User: My target is 5-formyltetrahydrofolate cyclo-ligase from Candidatus Epulonipiscium sp: MTIISEQEKEKLRQSFLKKRNSMDTHEIKNYSRKICDRIIHSTLYQKSQKIFTFVSFGTEVDTTPLIIHALSNHKMVAVPKVFSKTRKMIFSRITDLNELGKGHFGILEPPSSLLREETSDEKTLFIVPGLIFDIEKYRIGYGGGYYDIYFKKNLSSAITIGVAYDFQVISKIPRESHDISLDWIVTEKRCI

My starting minibinder is: MRARIELRRLPDGYEFVVYDGDRERFSISFPRSDDPAADRARIDLFYEVARAYAEEEDRDEDRDAFTYYVYRLGGTLVFRRR

Co-folded model of the target and the binder:
């Protein structure tokens, strides 16, 4: 739609990636634990039966504690598998983190031999990554559009939670009238 | 074929520059840390990322995926325009 909006988004992506890259391992671990604990103790999580979540890499919010808790409490956990040539993403059920192998560029994904595609429903909680979020719960992702495309076709009545460090949440991001907001954002400091 | 890839060591970080002949195609930069072993691991990681994309047959179809993964890994990507 607008070339100017995409240029603004790209400048924001580069700026906030630099900020996130400045976090050390101790900060990442501490803040991610707080974020995961806020989710684990929420009514939304406790009522959910399906957790659709990314598997963290680098300086991303570490979802490992959430995944382990969900599996240990008999929730179905599904993680993304990306098919880059078609811009398709699916969520594939796992029963153990050890089932994951290195996929695109070393990011952990379910191997093609173990794909168990799952669909979301009203008892599904999506744990959503991003580089920037705003107070109205809009998100700037990594630029490939995979979550945006997936949600247009597959969100149904599931609940979406963006996870972020608090500095990644600003007052307003560039957006278009047809963009879809998340239901919640959880940081180490607050739930929005 | 094999891509020509140059590592530049900068005061605040590192940059891989990937060439098509004498022309820069794209670059990936990432910051320096206080841990030389961690820096070596990230250099190795981003070298493999740059090489894998540069040697991909259907590059234009994979550009959005490449952007997505570079940012997830903590790198900054710049493409050179024709």
């Amino acid at each position: 739609m607008t070339i100017i909006s995409e240029q603004e988004k790209e400048k924001l992506r580069q700026s906030f990636l630099k900020k996130r890259n400045s976090m050390d391992t101790h900060e990442i671990k501490n803040y991610s634990r707080k974020i995961c604990d806020r989710i684990i103790h929420s009514t939304l999580y406790q009522k959910s039966q399906k957790i659709f979540t990314f598997v963290s890499f680098g300086t991303e919010v570490d979802t490992t504690p959430l995944i382990i808790h969900a599996l240990s409490n008999h929730k179905m956990v599904a993680v993304p598998k990306v098919f880059s040539k078609t811009r398709k993403m699916i969520f594939s059920r796992i029963t153990d983190l050890n089932e994951l192998g290195k996929g695109h560029f070393g990011i952990l994904e379910p191997p093609s031999s173990l794909l168990r595609e799952e669909t979301s429903d009203e008892k599904t909680l999506f744990i959503v990554p991003g580089l920037i979020f705003d107070i109205e719960k809009y998100r700037i992702g990594y630029g490939g559009g995979y979550y945006d495309i997936y949600f247009k076709k597959n969100l149904s009545s599931a609940i979406t939670i963006g996870v972020a460090y608090d500095f990644q949440v600003i007052s307003k991001i560039p957006r278009e009238s047809h963009d879809i907001s998340l239901d919640w954002i959880v940081t180490e400091k607050r739930c929005i | 074929m094999r891509a020509r890839i140059e590592l530049r060591r900068l005061p605040d970080g590192y940059e891989f520059v990937v060439y098509d002949g004498d022309r820069e195609r794209f670059s990936i930069s990432f910051p320096r840390s206080d841990d030389p072993a961690a820096d070596r691991a990230r250099i190795d990681l981003f070298y493999e990322v740059a090489r894998a994309y540069a040697e991909e047959e259907d590059r234009d179809e994979d550009r959005d995926a490449f952007t997505y993964y570079v940012y997830r890994l903590g790198g900054t990507l710049v493409f050179r325009r024709r």

Where do they meet?

Expert: Every structure and outcome here is computed, not measured in an assay. The binder's second helix lies along the target's Phe57, Ile107, Tyr142 and Tyr146, and both binder helices touch the target's Phe105. The following loop and strand meet a target helix bearing Gln14 and Asn21.

User: The first trial is A52L, in helix 1, where alanine rests against target Phe105. I need a binder at least as good as the start. Does this clear that bar?

Expert: Yes, it is predicted to roughly match it. Leucine also touches Phe105, so the extra bulk seems to fit without adding anything. The start remains the running best.

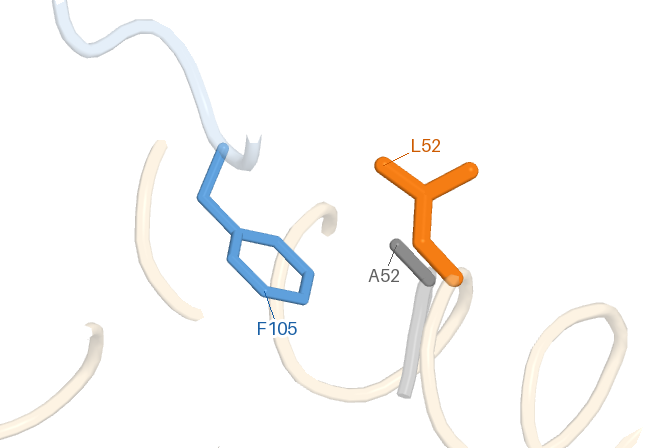
A52L beside target Phe105, with the old side chain gray, the new one orange and the target residue blue. The close-ups each come from a single predicted structure, whose polar contacts are dashed; the text follows the consensus of the predictions, so the two can differ.

User: Binder Tyr69, in helix 2, hydrogen-bonds to target His104 and Glu109 and lies against His104, Phe105 and Ile107. Explain whether Y69E gains or loses predicted affinity.

Expert: It loses a great deal, and the variant cannot be placed reliably on the target. Glutamate probably makes a poor substitute for a ring among nonpolar neighbours, and Glu109 may repel it.

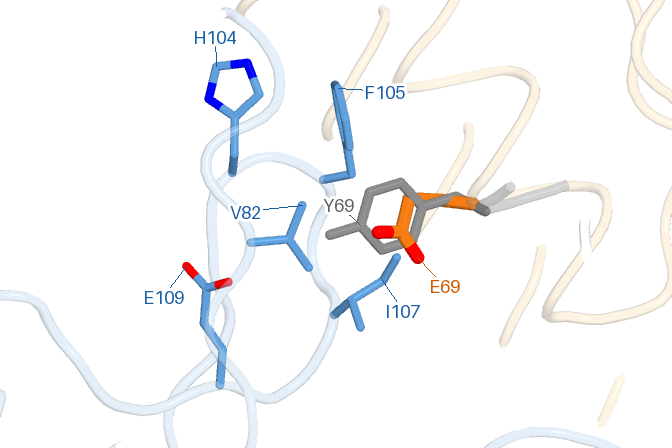
Y69E with target Val82, His104, Phe105, Ile107 and Glu109.

User: Binder Gly74, in the loop after helix 2, hydrogen-bonds through its backbone to target Asn21. Does G74I reduce predicted affinity?

Expert: No, it leaves it about as is, and glycine stays. Isoleucine finds no stable contact, and the binder shifts. Its Ala52 and Ala65 lose contacts, while its Ser27 backbone and Tyr53 gain hydrogen bonds to target Gln14 and Ser84, respectively. The gains may offset the losses.

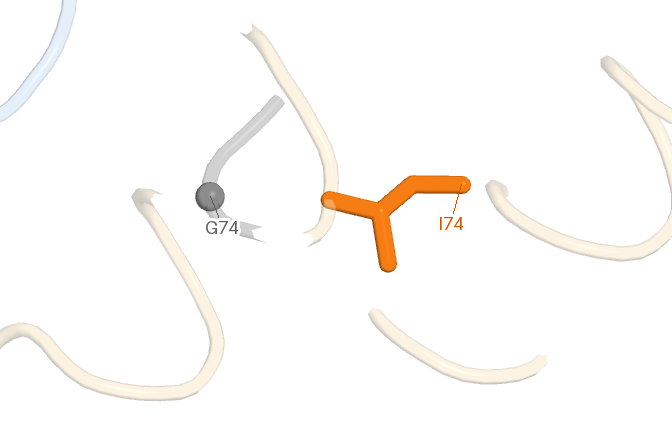
G74I, with the old binder superimposed on the new pose.

User: Binder Pro31, in strand 3, only grazes target Asn21. Is P31E at least as good as the running best?

Expert: Yes, it is predicted to surpass it by far. Glutamate hydrogen-bonds to Asn21, probably because its longer, polar side chain reaches an amide that proline's ring cannot bond with. The P31E variant becomes the running best.

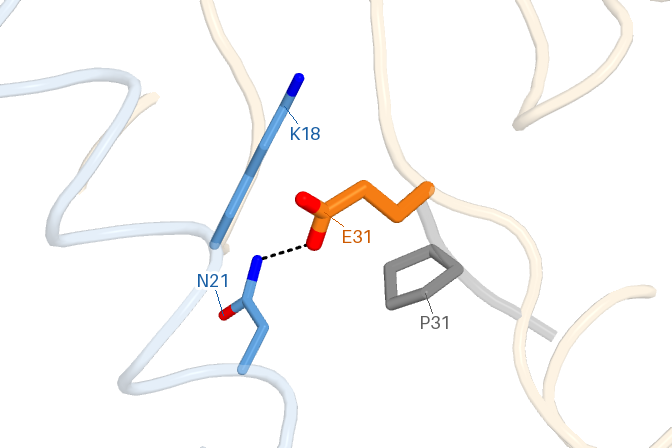
P31E with target Lys18 and Asn21.

User: In that design, binder loop residue Glu56 forms a salt bridge with target Lys85. Does E56W gain or lose affinity in the prediction?

Expert: It loses heavily, and no dependable pose emerges. The likely cause is trading a favorable charge pair for a bulky, neutral ring.

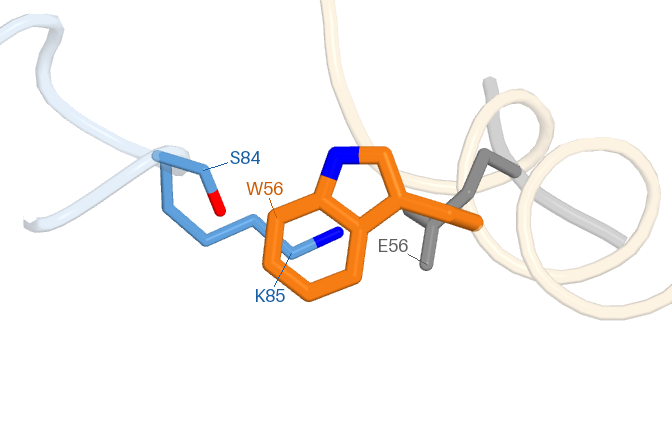
E56W laid onto the earlier design's pose, with target Ser84 and Lys85.

User: Binder Thr76, in strand 4, touches target Gln14. Does T76Y reduce computed affinity?

Expert: No, it raises it. Tyrosine lies along target Gln14, Leu17 and Lys18 and hydrogen-bonds to Asn21, although binder Tyr71 loses contact with target Arg13. The ring appears to cover more of this helix while still offering a polar tip. T76Y joins P31E in the running best.

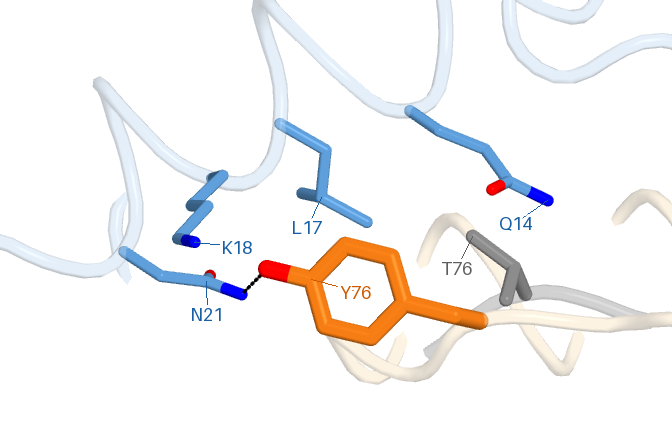
T76Y with target Gln14, Leu17, Lys18 and Asn21.

User: Binder Leu45, in helix 1, sits against target Phe105. Does L45A at least match the running best?

Expert: No, it is predicted to fall far short. Alanine scarcely reaches target Phe57 and Phe105, and contacts rearrange elsewhere, with binder Thr67 leaving target Gly143. Leucine's length is probably needed to fill the space beside these rings.

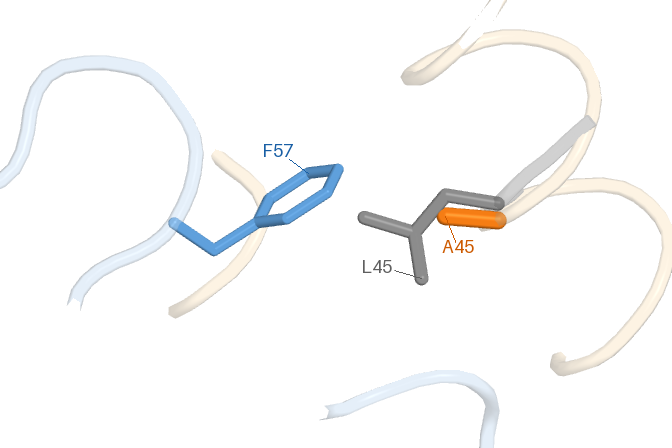
L45A near target Phe57, with the old binder superimposed on the new pose.

User: Binder Leu73, in helix 2, contacts target Phe57, Phe105 and Ile107. Explain whether L73I gains or loses modelled affinity.

Expert: It loses by a wide margin. Isoleucine keeps Phe57 and Ile107 but misses Phe105, and binder Glu31 loses its hydrogen bond to target Asn21. The two side chains are the same size, so shape is the likely issue: isoleucine branches closer to the backbone.

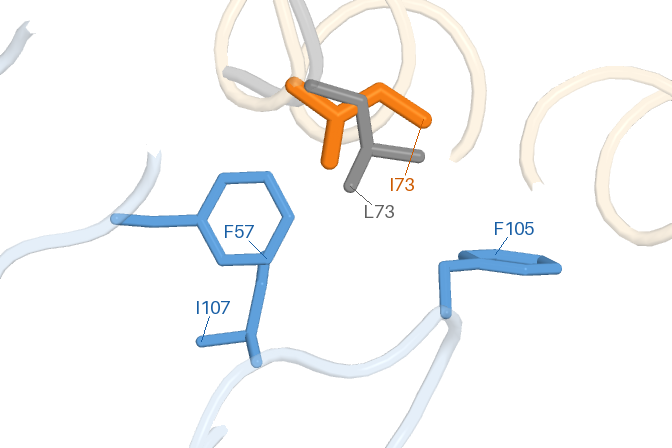
L73I with target Phe57, Phe105 and Ile107.

User: Binder Glu48, in helix 1, leans on target Phe105. Is the mutation E48Q expected to reduce affinity?

Expert: No, predicted affinity hardly moves, and the mutation is not kept. Glutamine touches Phe105 too, suggesting that this contact does not depend on charge.

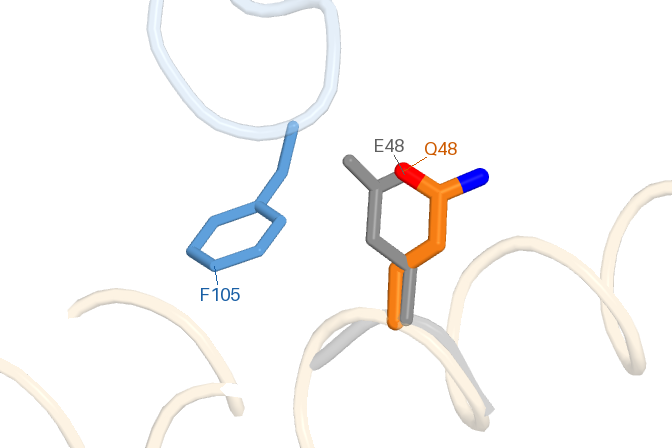
E48Q beside target Phe105.

User: Binder Tyr71, in helix 2, hydrogen-bonds to target Glu10 and Gln14 and also touches Leu17 and Tyr142. Does Y71R clear the bar set by the running best?

Expert: No, the prediction puts it far below. Arginine keeps the Leu17 and Tyr142 contacts, forms a salt bridge with Glu10 and bonds to the Tyr142 backbone. However, it loses Gln14 and sits near the target's positive Arg13. That repulsion and the missing ring may outweigh the new bonds.

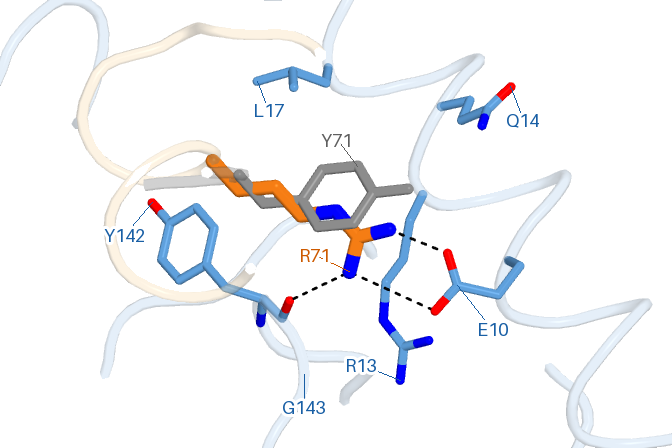
Y71R with target Glu10, Arg13, Gln14, Leu17 and Tyr142.

User: Binder Asp62, in helix 2, has a salt bridge to target Lys85. Does D62M gain or lose predicted affinity?

Expert: Neither; it is roughly conserved, so aspartate stays. Methionine rests against target Ser84 and Lys85, and binder Phe66 picks up target Phe105. The added packing may make up for the lost charge pair.

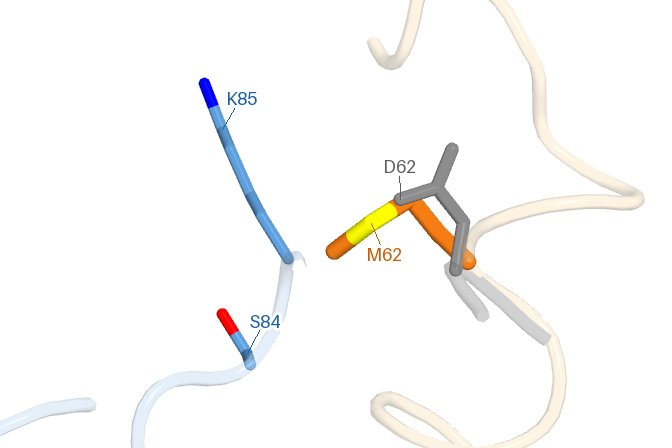
D62M with target Ser84 and Lys85.

User: The next trial is G74V, at the binder's loop glycine whose backbone bonds to target Asn21. Does it reduce computed affinity?

Expert: Yes, it reduces it sharply. Valine has no lasting target contact, and binder Glu31 trades its bond to Asn21 for a salt bridge with target Lys18. Isoleucine also loses the backbone bond yet is tolerated, so that loss alone cannot explain the result. The binder now carries Glu31 and Tyr76, both bonded to Asn21, which may make this region less forgiving.

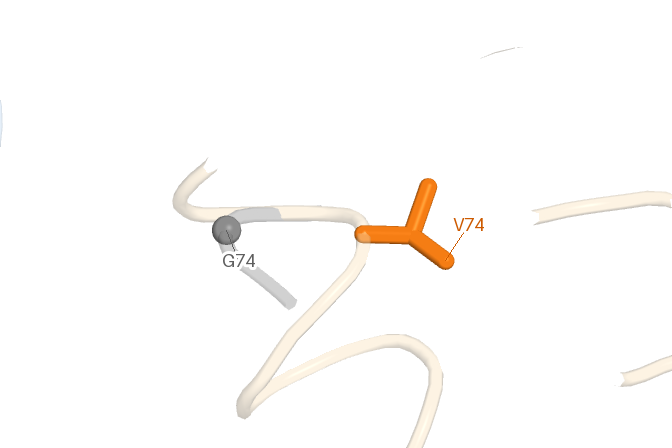
G74V, with the old binder superimposed on the new pose.

User: Binder Val49, in helix 1, presses on target Phe105. I need to equal the running best or beat it. Does V49G manage that?

Expert: No, it is predicted to be far weaker. Glycine only brushes Phe105, and binder Ala52 loses that ring too. Removing the side chain probably leaves a gap, and glycine's flexibility may loosen the helix.

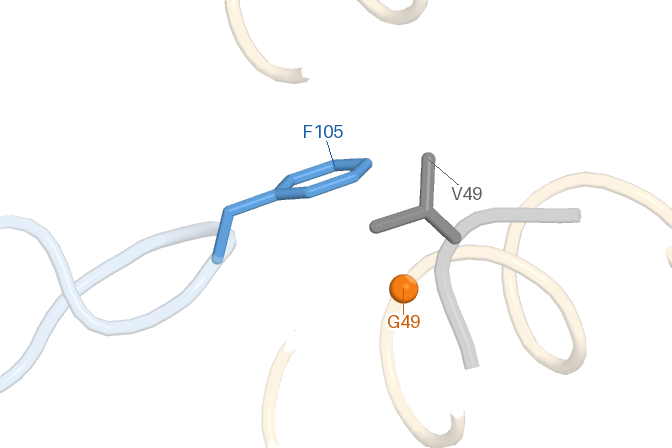
V49G beside target Phe105.

User: G74T puts threonine at the binder loop position whose backbone bonds to target Asn21. Explain whether it gains or loses predicted affinity.

Expert: It loses a great deal. With no reliable pose, contacts cannot show why. Threonine resembles valine in shape and may disturb the loop similarly, despite its hydroxyl.

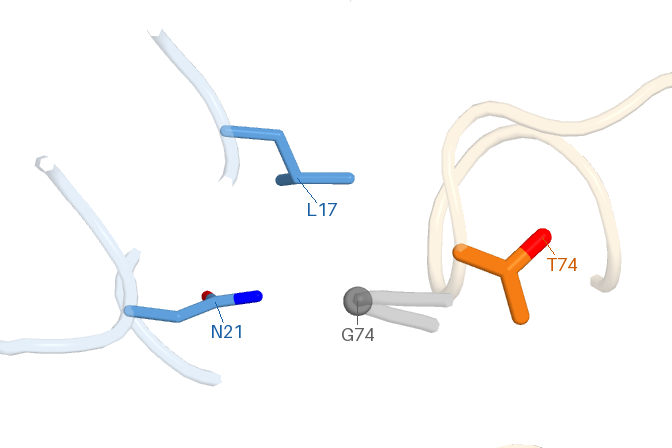
G74T with target Leu17 and Asn21.

User: Binder loop residue Arg59 hydrogen-bonds to the backbone of target Lys85, close to that lysine's positive charge. Does R59E reduce modelled affinity?

Expert: Yes, it reduces it. Glutamate makes no persistent contact, and binder Glu56 and Asp62 both lose their salt bridges to Lys85. Arginine may hold this acidic stretch in place, which would outweigh the nearby like charge.

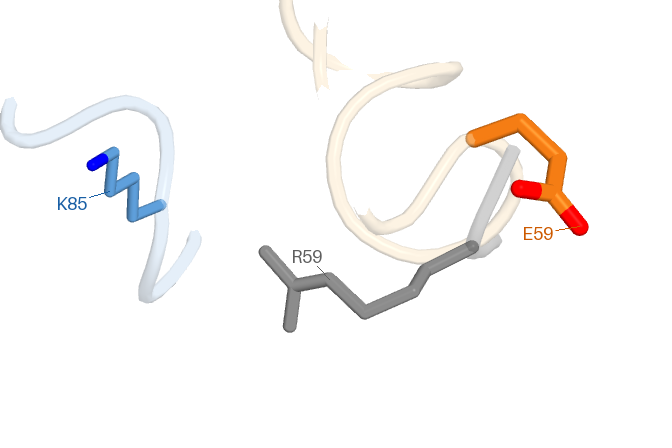
R59E beside target Lys85.

User: Which design is best overall?

Expert: The one carrying P31E and T76Y, predicted to bind far better than the start: MRARIELRRLPDGYEFVVYDGDRERFSISFERSDDPAADRARIDLFYEVARAYAEEEDRDEDRDAFTYYVYRLGGYLVFRRR

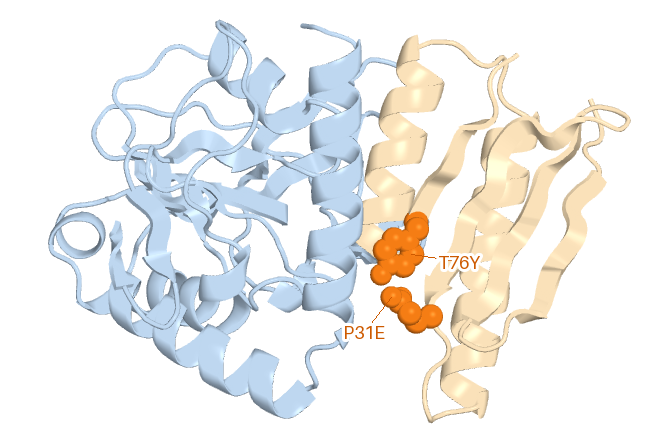
The final complex, with the target pale blue, the binder pale orange and the P31E and T76Y side chains as orange spheres.

User: What does this target want from a binder?

Expert: The predictions favor close nonpolar packing around target Phe105, supplied by binder Leu45, Val49, Tyr69 and Leu73. Along the target helix from Glu10 to Asn21, they favor side chains long enough to reach it and hydrogen-bond: glutamate at binder position 31, and tyrosines, which also cover surface, at 71 and 76. Near target Lys85, they favor binder Glu56 and Arg59. Binder Asp64 and Arg72 pair with target Arg87 and Glu60, though no trial tests them.

On the binder, A52L, E48Q and D62M are tolerated without predicted gain. Glycine is the safest choice at 74, especially alongside Glu31 and Tyr76. The predictions argue against shrinking 45 or 49, moving the branch at 73, putting tryptophan at 56, reversing the charge at 59, or replacing the rings at 69 and 71 with charged side chains, even where a salt bridge is on offer.